# Designing a minibinder for the Clp protease proteolytic subunit

A surface that mixes charged groups with exposed hydrophobic side chains poses a chemical problem: a binder must cover the nonpolar parts while replacing the hydrogen bonds that polar groups make with water. This site on the ATP-dependent Clp protease proteolytic subunit from Pseudomonadota is such a surface.

Target: MALHIVHFIGPINHNSASTVRNLCLQALLNGATEIELHMSSEGGNMTAGFALYFFLKSLPVPLTTHNIGSVESVAVVIFLAGQKRYACPGTRFLIHPLHWGFGSLAAADHARVSEWRDCLDFDAERYAKVVLDTTTEAGTPTDIHTNLFGNARIFDADEAVKAGLIHRAVQAQLPPAGTTCHWWN

Starting binder: MSEKDREILRKIVKRKLEEKGGKGFNFDDYEAIADEFRRQTGSDEDNATLFDEIYRLVQELRQ

Predicted complex (target, then binder):
Amino acid sequence: MALHIVHFIGPINHNSASTVRNLCLQALLNGATEIELHMSSEGGNMTAGFALYFFLKSLPVPLTTHNIGSVESVAVVIFLAGQKRYACPGTRFLIHPLHWGFGSLAAADHARVSEWRDCLDFDAERYAKVVLDTTTEAGTPTDIHTNLFGNARIFDADEAVKAGLIHRAVQAQLPPAGTTCHWWN
Amino acid sequence: MSEKDREILRKIVKRKLEEKGGKGFNFDDYEAIADEFRRQTGSDEDNATLFDEIYRLVQELRQ
Repeated sequence: MALHIVHFIGPINHNSASTVRNLCLQALLNGATEIELHMSSEGGNMTAGFALYFFLKSLPVPLTTHNIGSVESVAVVIFLAGQKRYACPGTRFLIHPLHWGFGSLAAADHARVSEWRDCLDFDAERYAKVVLDTTTEAGTPTDIHTNLFGNARIFDADEAVKAGLIHRAVQAQLPPAGTTCHWWN
Repeated sequence: MSEKDREILRKIVKRKLEEKGGKGFNFDDYEAIADEFRRQTGSDEDNATLFDEIYRLVQELRQ
């Protein structure tokens, strides 16, 4: 069986999401039968993040995700696409309230404010859905609505296991270069 | 939320926990509980408020 490892460090935007997608597609074209995504990310653009999540869920091979630093905000959603999920000891996950940035417009009317609230609500509910549906067997369930609407929550690796975000805290160990293919941003 | 309404929600959550055999709730479980609560009480509380209360009640009932 052919394991390929995709390495990603950085913010989530349309370019970086496209890069991860392209690396996964290259791995498949080069015979991957299993993909590991080793990642650290502060998050970023919600639209790009969910697009990448749904792409990763569509992969025709098993996906493992491994937190190698910090997995934050929409990067948590991307990470939860992994059928197997690990984190190195000493890493963290961060779930915090969502925000939506405006352009340079100085004012908003009632309709614009309502639209912005609807966008935030939609993203918060789909974020919550990914977390809740992925972590139903957790020993210590996550208070996801408080974390998305009120107070941020940091999980160390042990807390992430208890919350169901990861299956096990384990150091990532890269195989010898001649035994697997590596792809990176 | 009134105490009466909270007791109604508590009963719905308790029944759902029994149906799930003590397993955690997915998003559809939360929505079903919230929808049933709104139907029984006429409440217009949003999901953010109701899901937070459902979470609290699950923690209470599991202890």

All structures and all gains or losses in binding are computed, and none has been checked by experiment. Each variant is made from the baseline, the best design so far, and compared with it. Substitutions always refer to the 63-residue binder.

## Helix 3 and its neighbors

Problem: What do A48P and D52S, both in helix 3, do to the starting design?

Solution: The variant far outperforms it in silico and becomes the baseline. The starting binder cannot be placed reliably, but now Pro48 rests against target Phe149 and Ser52 hydrogen-bonds to target Thr146. Proline offers a nonpolar ring, and losing aspartate may ease repulsion from target Asp143, though the two effects cannot be separated.

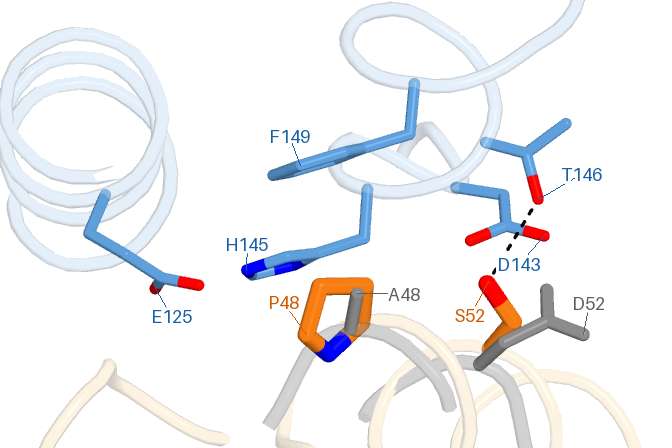
A48P and D52S near target Asp143, Thr146 and Phe149, with old side chains gray, new ones orange and target residues blue. Dashes in these pictures mark polar contacts in a single prediction; the description keeps to bonds found in a majority of the models.

Problem: How does S52Y fare?

Solution: It is predicted to be very harmful. Ser52's hydrogen bond to target Thr146 gives way to no dependable complex, suggesting that tyrosine is too bulky to put its hydroxyl in the same place.

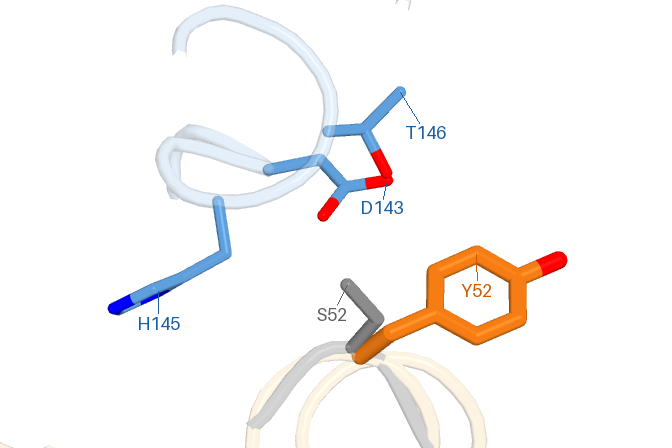
S52Y beside target Asp143, His145 and Thr146.

Problem: What follows from F25V in the loop with P48W?

Solution: The pair underperforms in silico. Trp48 meets target Phe149 as proline does, and residue 25 only grazes target Leu132 and Thr136 either way. Binder Gly24 loses its backbone hydrogen bond with target Thr136, a change either substitution could cause.

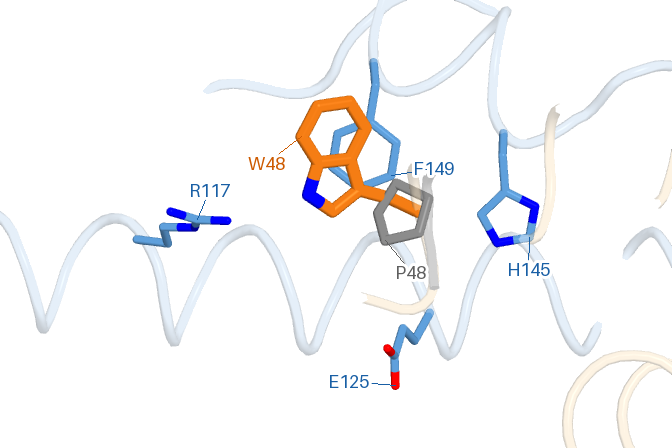
P48W with target Arg117, Glu125, His145 and Phe149.

Problem: How do F27V in helix 2 and F51Q in helix 3 perform together?

Solution: By the model, binding is far less likely, and no clear placement emerges. In the baseline, Phe27 lies against target Lys129 and Leu132, its backbone bonded to target Asp133, while Phe51 leans on target His145. Removing both rings probably costs too much packing.

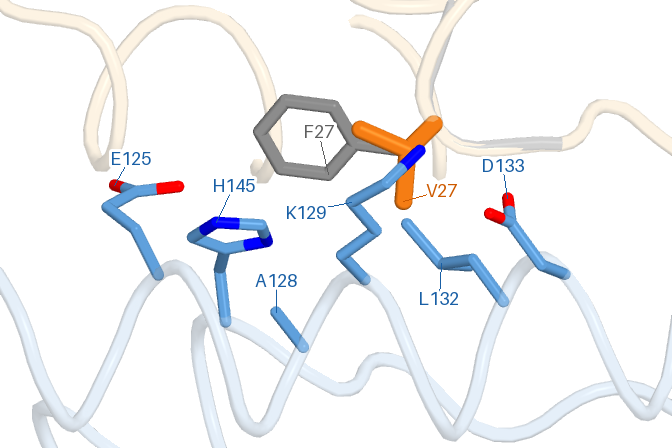
F27V, overlaid on the earlier design's pose, near target Lys129, Leu132 and Asp133.

Problem: What does F51M do alone?

Solution: It is predicted to be helpful and joins the baseline. Met51 retains the contact with target His145, and binder Ser52 gains a hydrogen bond to target Asp143, although binder Gly24 loses its bond with target Thr136. Flexible, nonpolar methionine may let the helix settle more comfortably.

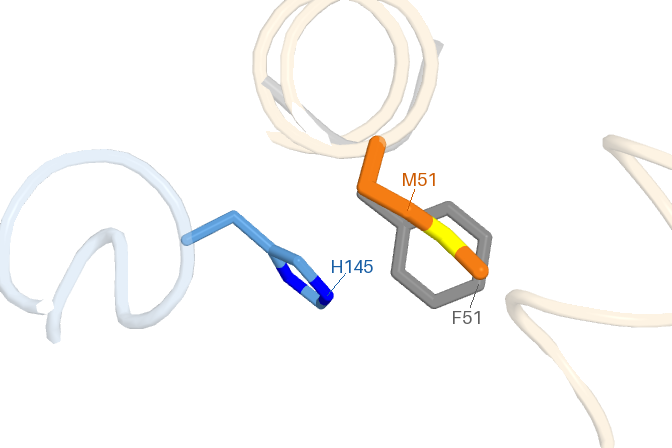
F51M beside target His145.

## Position 47 and the binder loop

Problem: What is the effect of N47Y in helix 3?

Solution: This variant greatly underperforms in silico. Asn47 hydrogen-bonds to target Glu125, whereas tyrosine merely brushes that residue and target His145. The short amide seems better placed to donate to the carboxylate.

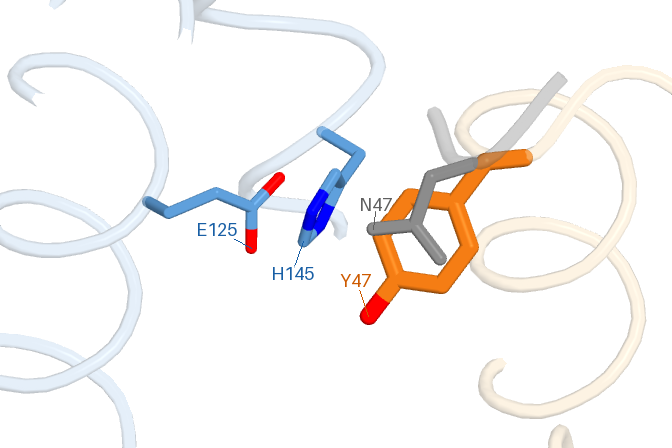
N47Y near target Glu125 and His145.

Problem: What about N26Y in the loop with N47R?

Solution: The combination is predicted to be very harmful. Asn26's packing against target Asp133 and Asn47's bond to target Glu125 are replaced by an uncertain arrangement. Arginine could in principle pair with glutamate, but complementary charge is not enough in this variant.

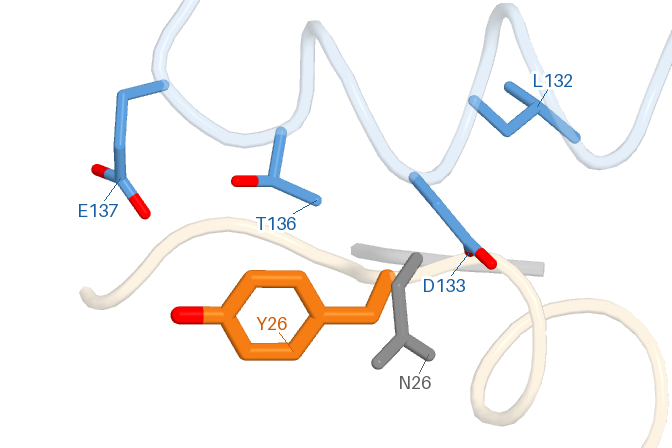
N26Y, superposed on the earlier design's pose, near target Asp133, Thr136 and Glu137.

Problem: How does F25W with N47V compare?

Solution: It is much less likely to bind, by the model. Residue 25 still only skims target Leu132 and Thr136. Val47 cannot replace asparagine's hydrogen bond to target Glu125, a plausible though unisolated cause.

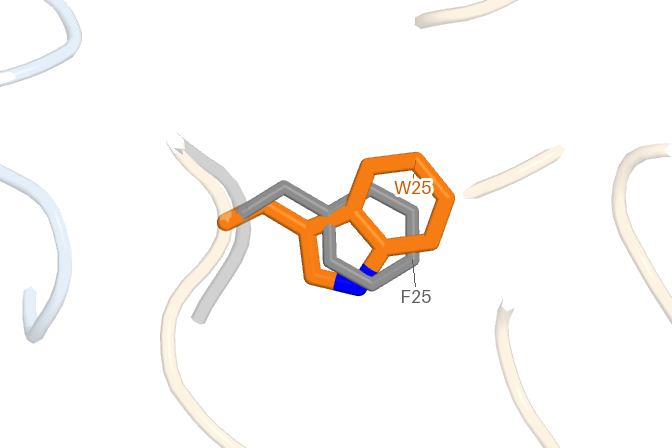
F25W, with no target residue close enough to draw.

## The face of helices 2 and 3

Problem: What happens when F27Y accompanies Y55G in helix 3?

Solution: The variant underperforms in silico. Tyr27 adds a hydrogen bond to target Glu125 but leaves target Leu132. Tyr55 covers target Pro141, Thr142 and Asp143 and bonds to the Pro141 backbone, while glycine scarcely reaches Asp143. Binder Gln59 picks up that backbone bond, but binder Ser52 loses its bond to target Asp143. Losing the ring, along with glycine's poor helix propensity, may outweigh any gain.

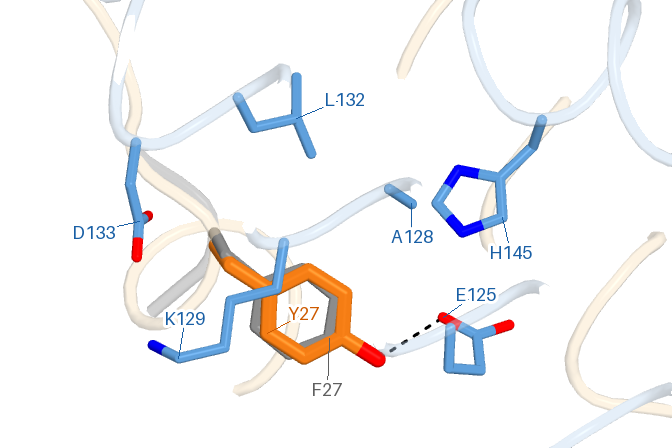
F27Y among target Glu125, Ala128, Lys129 and Leu132.

Problem: Where does F27V with M51K lead?

Solution: Binding becomes far less likely, by the model, with no trustworthy complex. The baseline sets Phe27 against target Ala128, Lys129 and Leu132, and Met51 against target His145. Valine may be too short, and lysine's charge costly to bury.

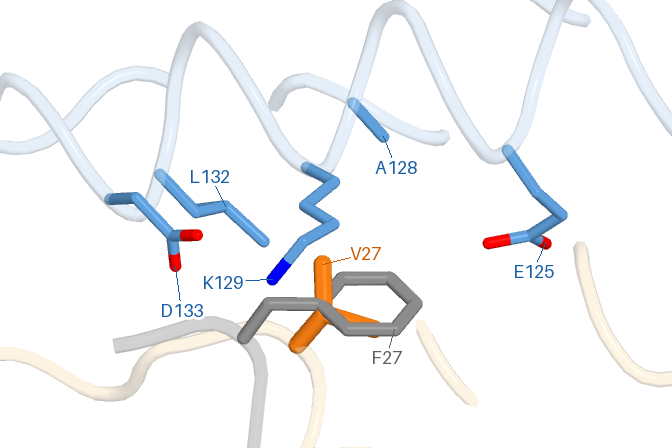
F27V near target Ala128, Lys129 and Leu132.

Problem: What happens when F27Y accompanies K11R in helix 1?

Solution: The variant outperforms the baseline in silico, and both substitutions carry forward. Tyr27 preserves phenylalanine's packing and its backbone bond to target Asp133, and adds a hydrogen bond to target Glu125. The binder's Gly24 backbone also bonds to target Glu137. Residue 11 has no lasting target contact in either form, so the new hydroxyl is the likelier explanation, though it is not tested alone.

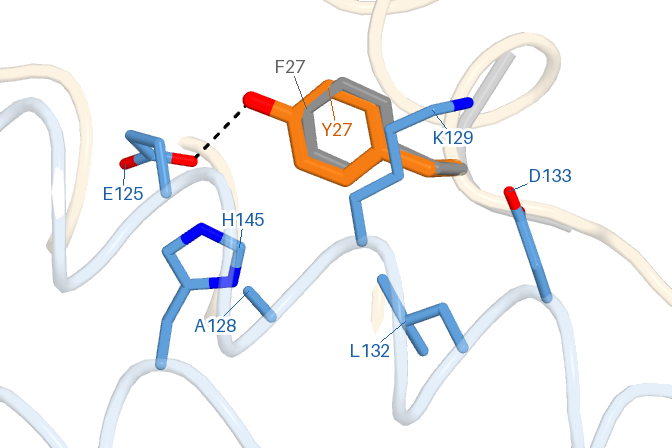
F27Y with target Glu125, Ala128, Lys129, Leu132 and Asp133.

Problem: How does M51N fare?

Solution: It is predicted to be harmful. Asn51 keeps the packing against target His145 and adds a hydrogen bond to it. However, binder Asn47 loses its bond to target Glu125, binder Tyr27 leaves target Ala128, and binder Gly24 switches from target Glu137 to Thr136. The new bond apparently comes at its neighbors' expense.

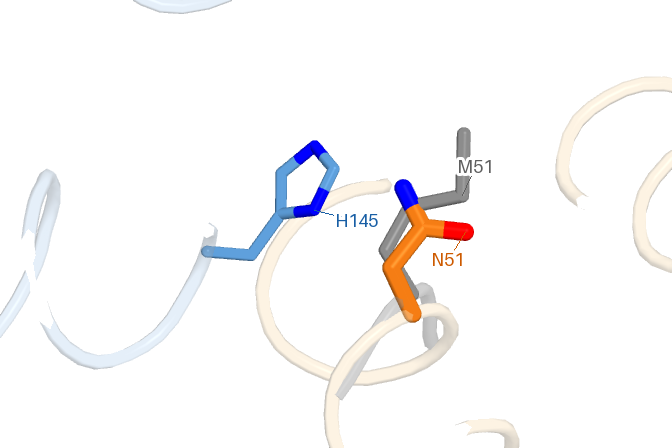
M51N beside target His145.

Problem: What do G24A in the loop and N47D do together?

Solution: They underperform by a wide margin in silico. Asp47 replaces a hydrogen bond with a negative charge close to target Glu125, presumably causing repulsion. Residue 24 trades its backbone bond to target Glu137 for packing against target Thr136, and binder Asn26 leaves target Asp133. New contacts from binder Tyr30 and Gln59 to target Pro141 and Thr140, respectively, do not compensate.

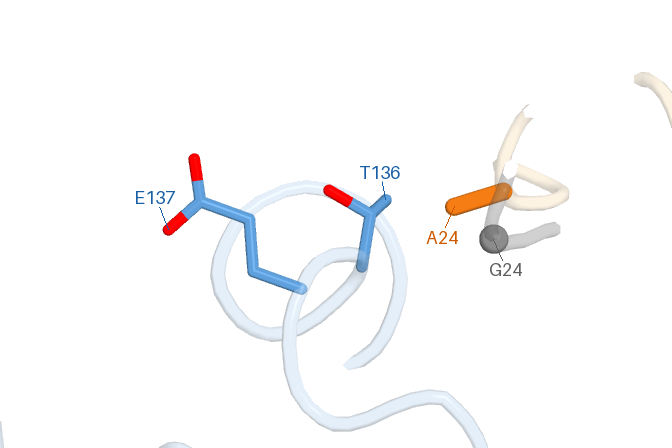
G24A near target Thr136 and Glu137.

Problem: What results from Y30R in helix 2 with E53Q in helix 3?

Solution: The pair is predicted to be very harmful. Arg30 touches target Leu132 as tyrosine does, and residue 53 has no consistent target partner before or after. The contacts do not explain this result, though a charged group may suit leucine poorly.

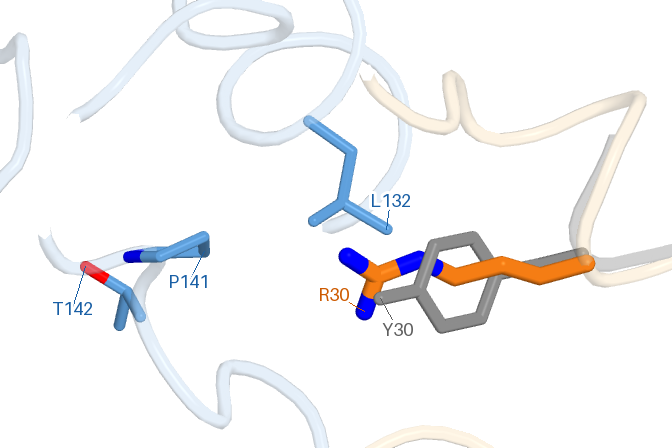
Y30R near target Leu132, Pro141 and Thr142.

Problem: What does M51F do in the current baseline?

Solution: It makes binding less likely, by the model. Phe51 still meets target His145, but binder Asn47 and Ser52 lose their bonds to target Glu125 and Asp143, respectively, and binder Gly24 shifts from target Glu137 to Thr136. This agrees with the earlier preference for methionine, whose flexibility may accommodate nearby bonds.

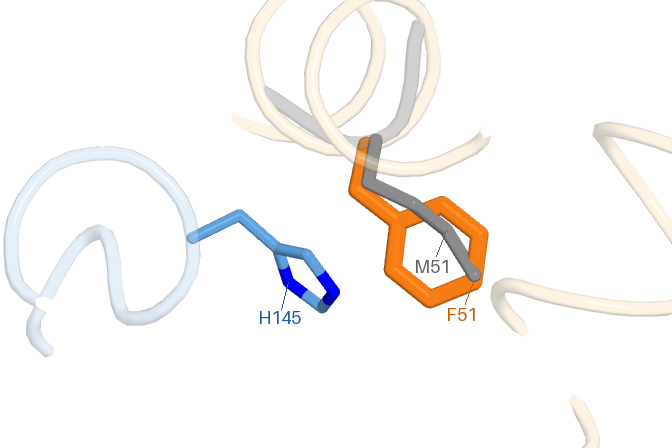
M51F beside target His145.

## The whole interface

The best design carries K11R, F27Y, A48P, F51M and D52S. It far outperforms the start in silico and has a confidently predicted interface.

Final binder: MSEKDREILRRIVKRKLEEKGGKGFNYDDYEAIADEFRRQTGSDEDNPTLMSEIYRLVQELRQ

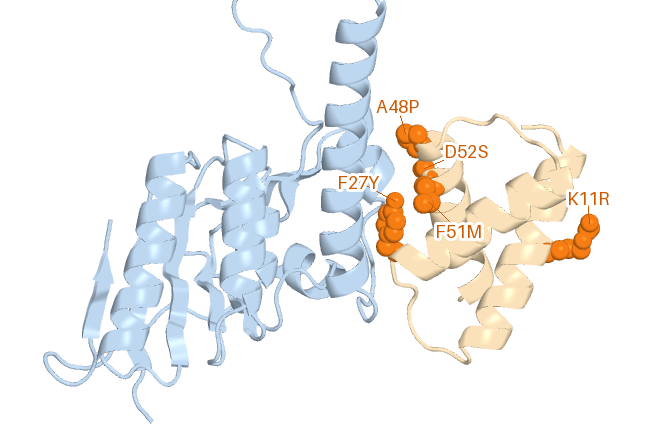
The final complex, with the target pale blue, the binder pale orange and side chains that differ from the start as orange spheres.

The predictions favor a binder that offers hydrogen-bond donors to target Glu125, through a short amide at position 47 and a tyrosine at 27 whose ring also covers target Ala128, Lys129 and Leu132. Along helix 3, they favor compact proline at 48 against target Phe149, flexible methionine at 51 against target His145, and small, polar serine at 52 for target Asp143 and Thr146.

Binder Tyr30 and Tyr55 supply aromatic packing, though evidence for these positions, as for 27 and 48, comes only from paired substitutions. Binder Asp28 forms a modelled salt bridge with target Lys129 but is never varied.

The predictions argue against bulk at 48 or 52, replacing Asn47 with bulky, nonpolar or charged residues, polar side chains at 51, and removing the rings at 27, 30 or 55.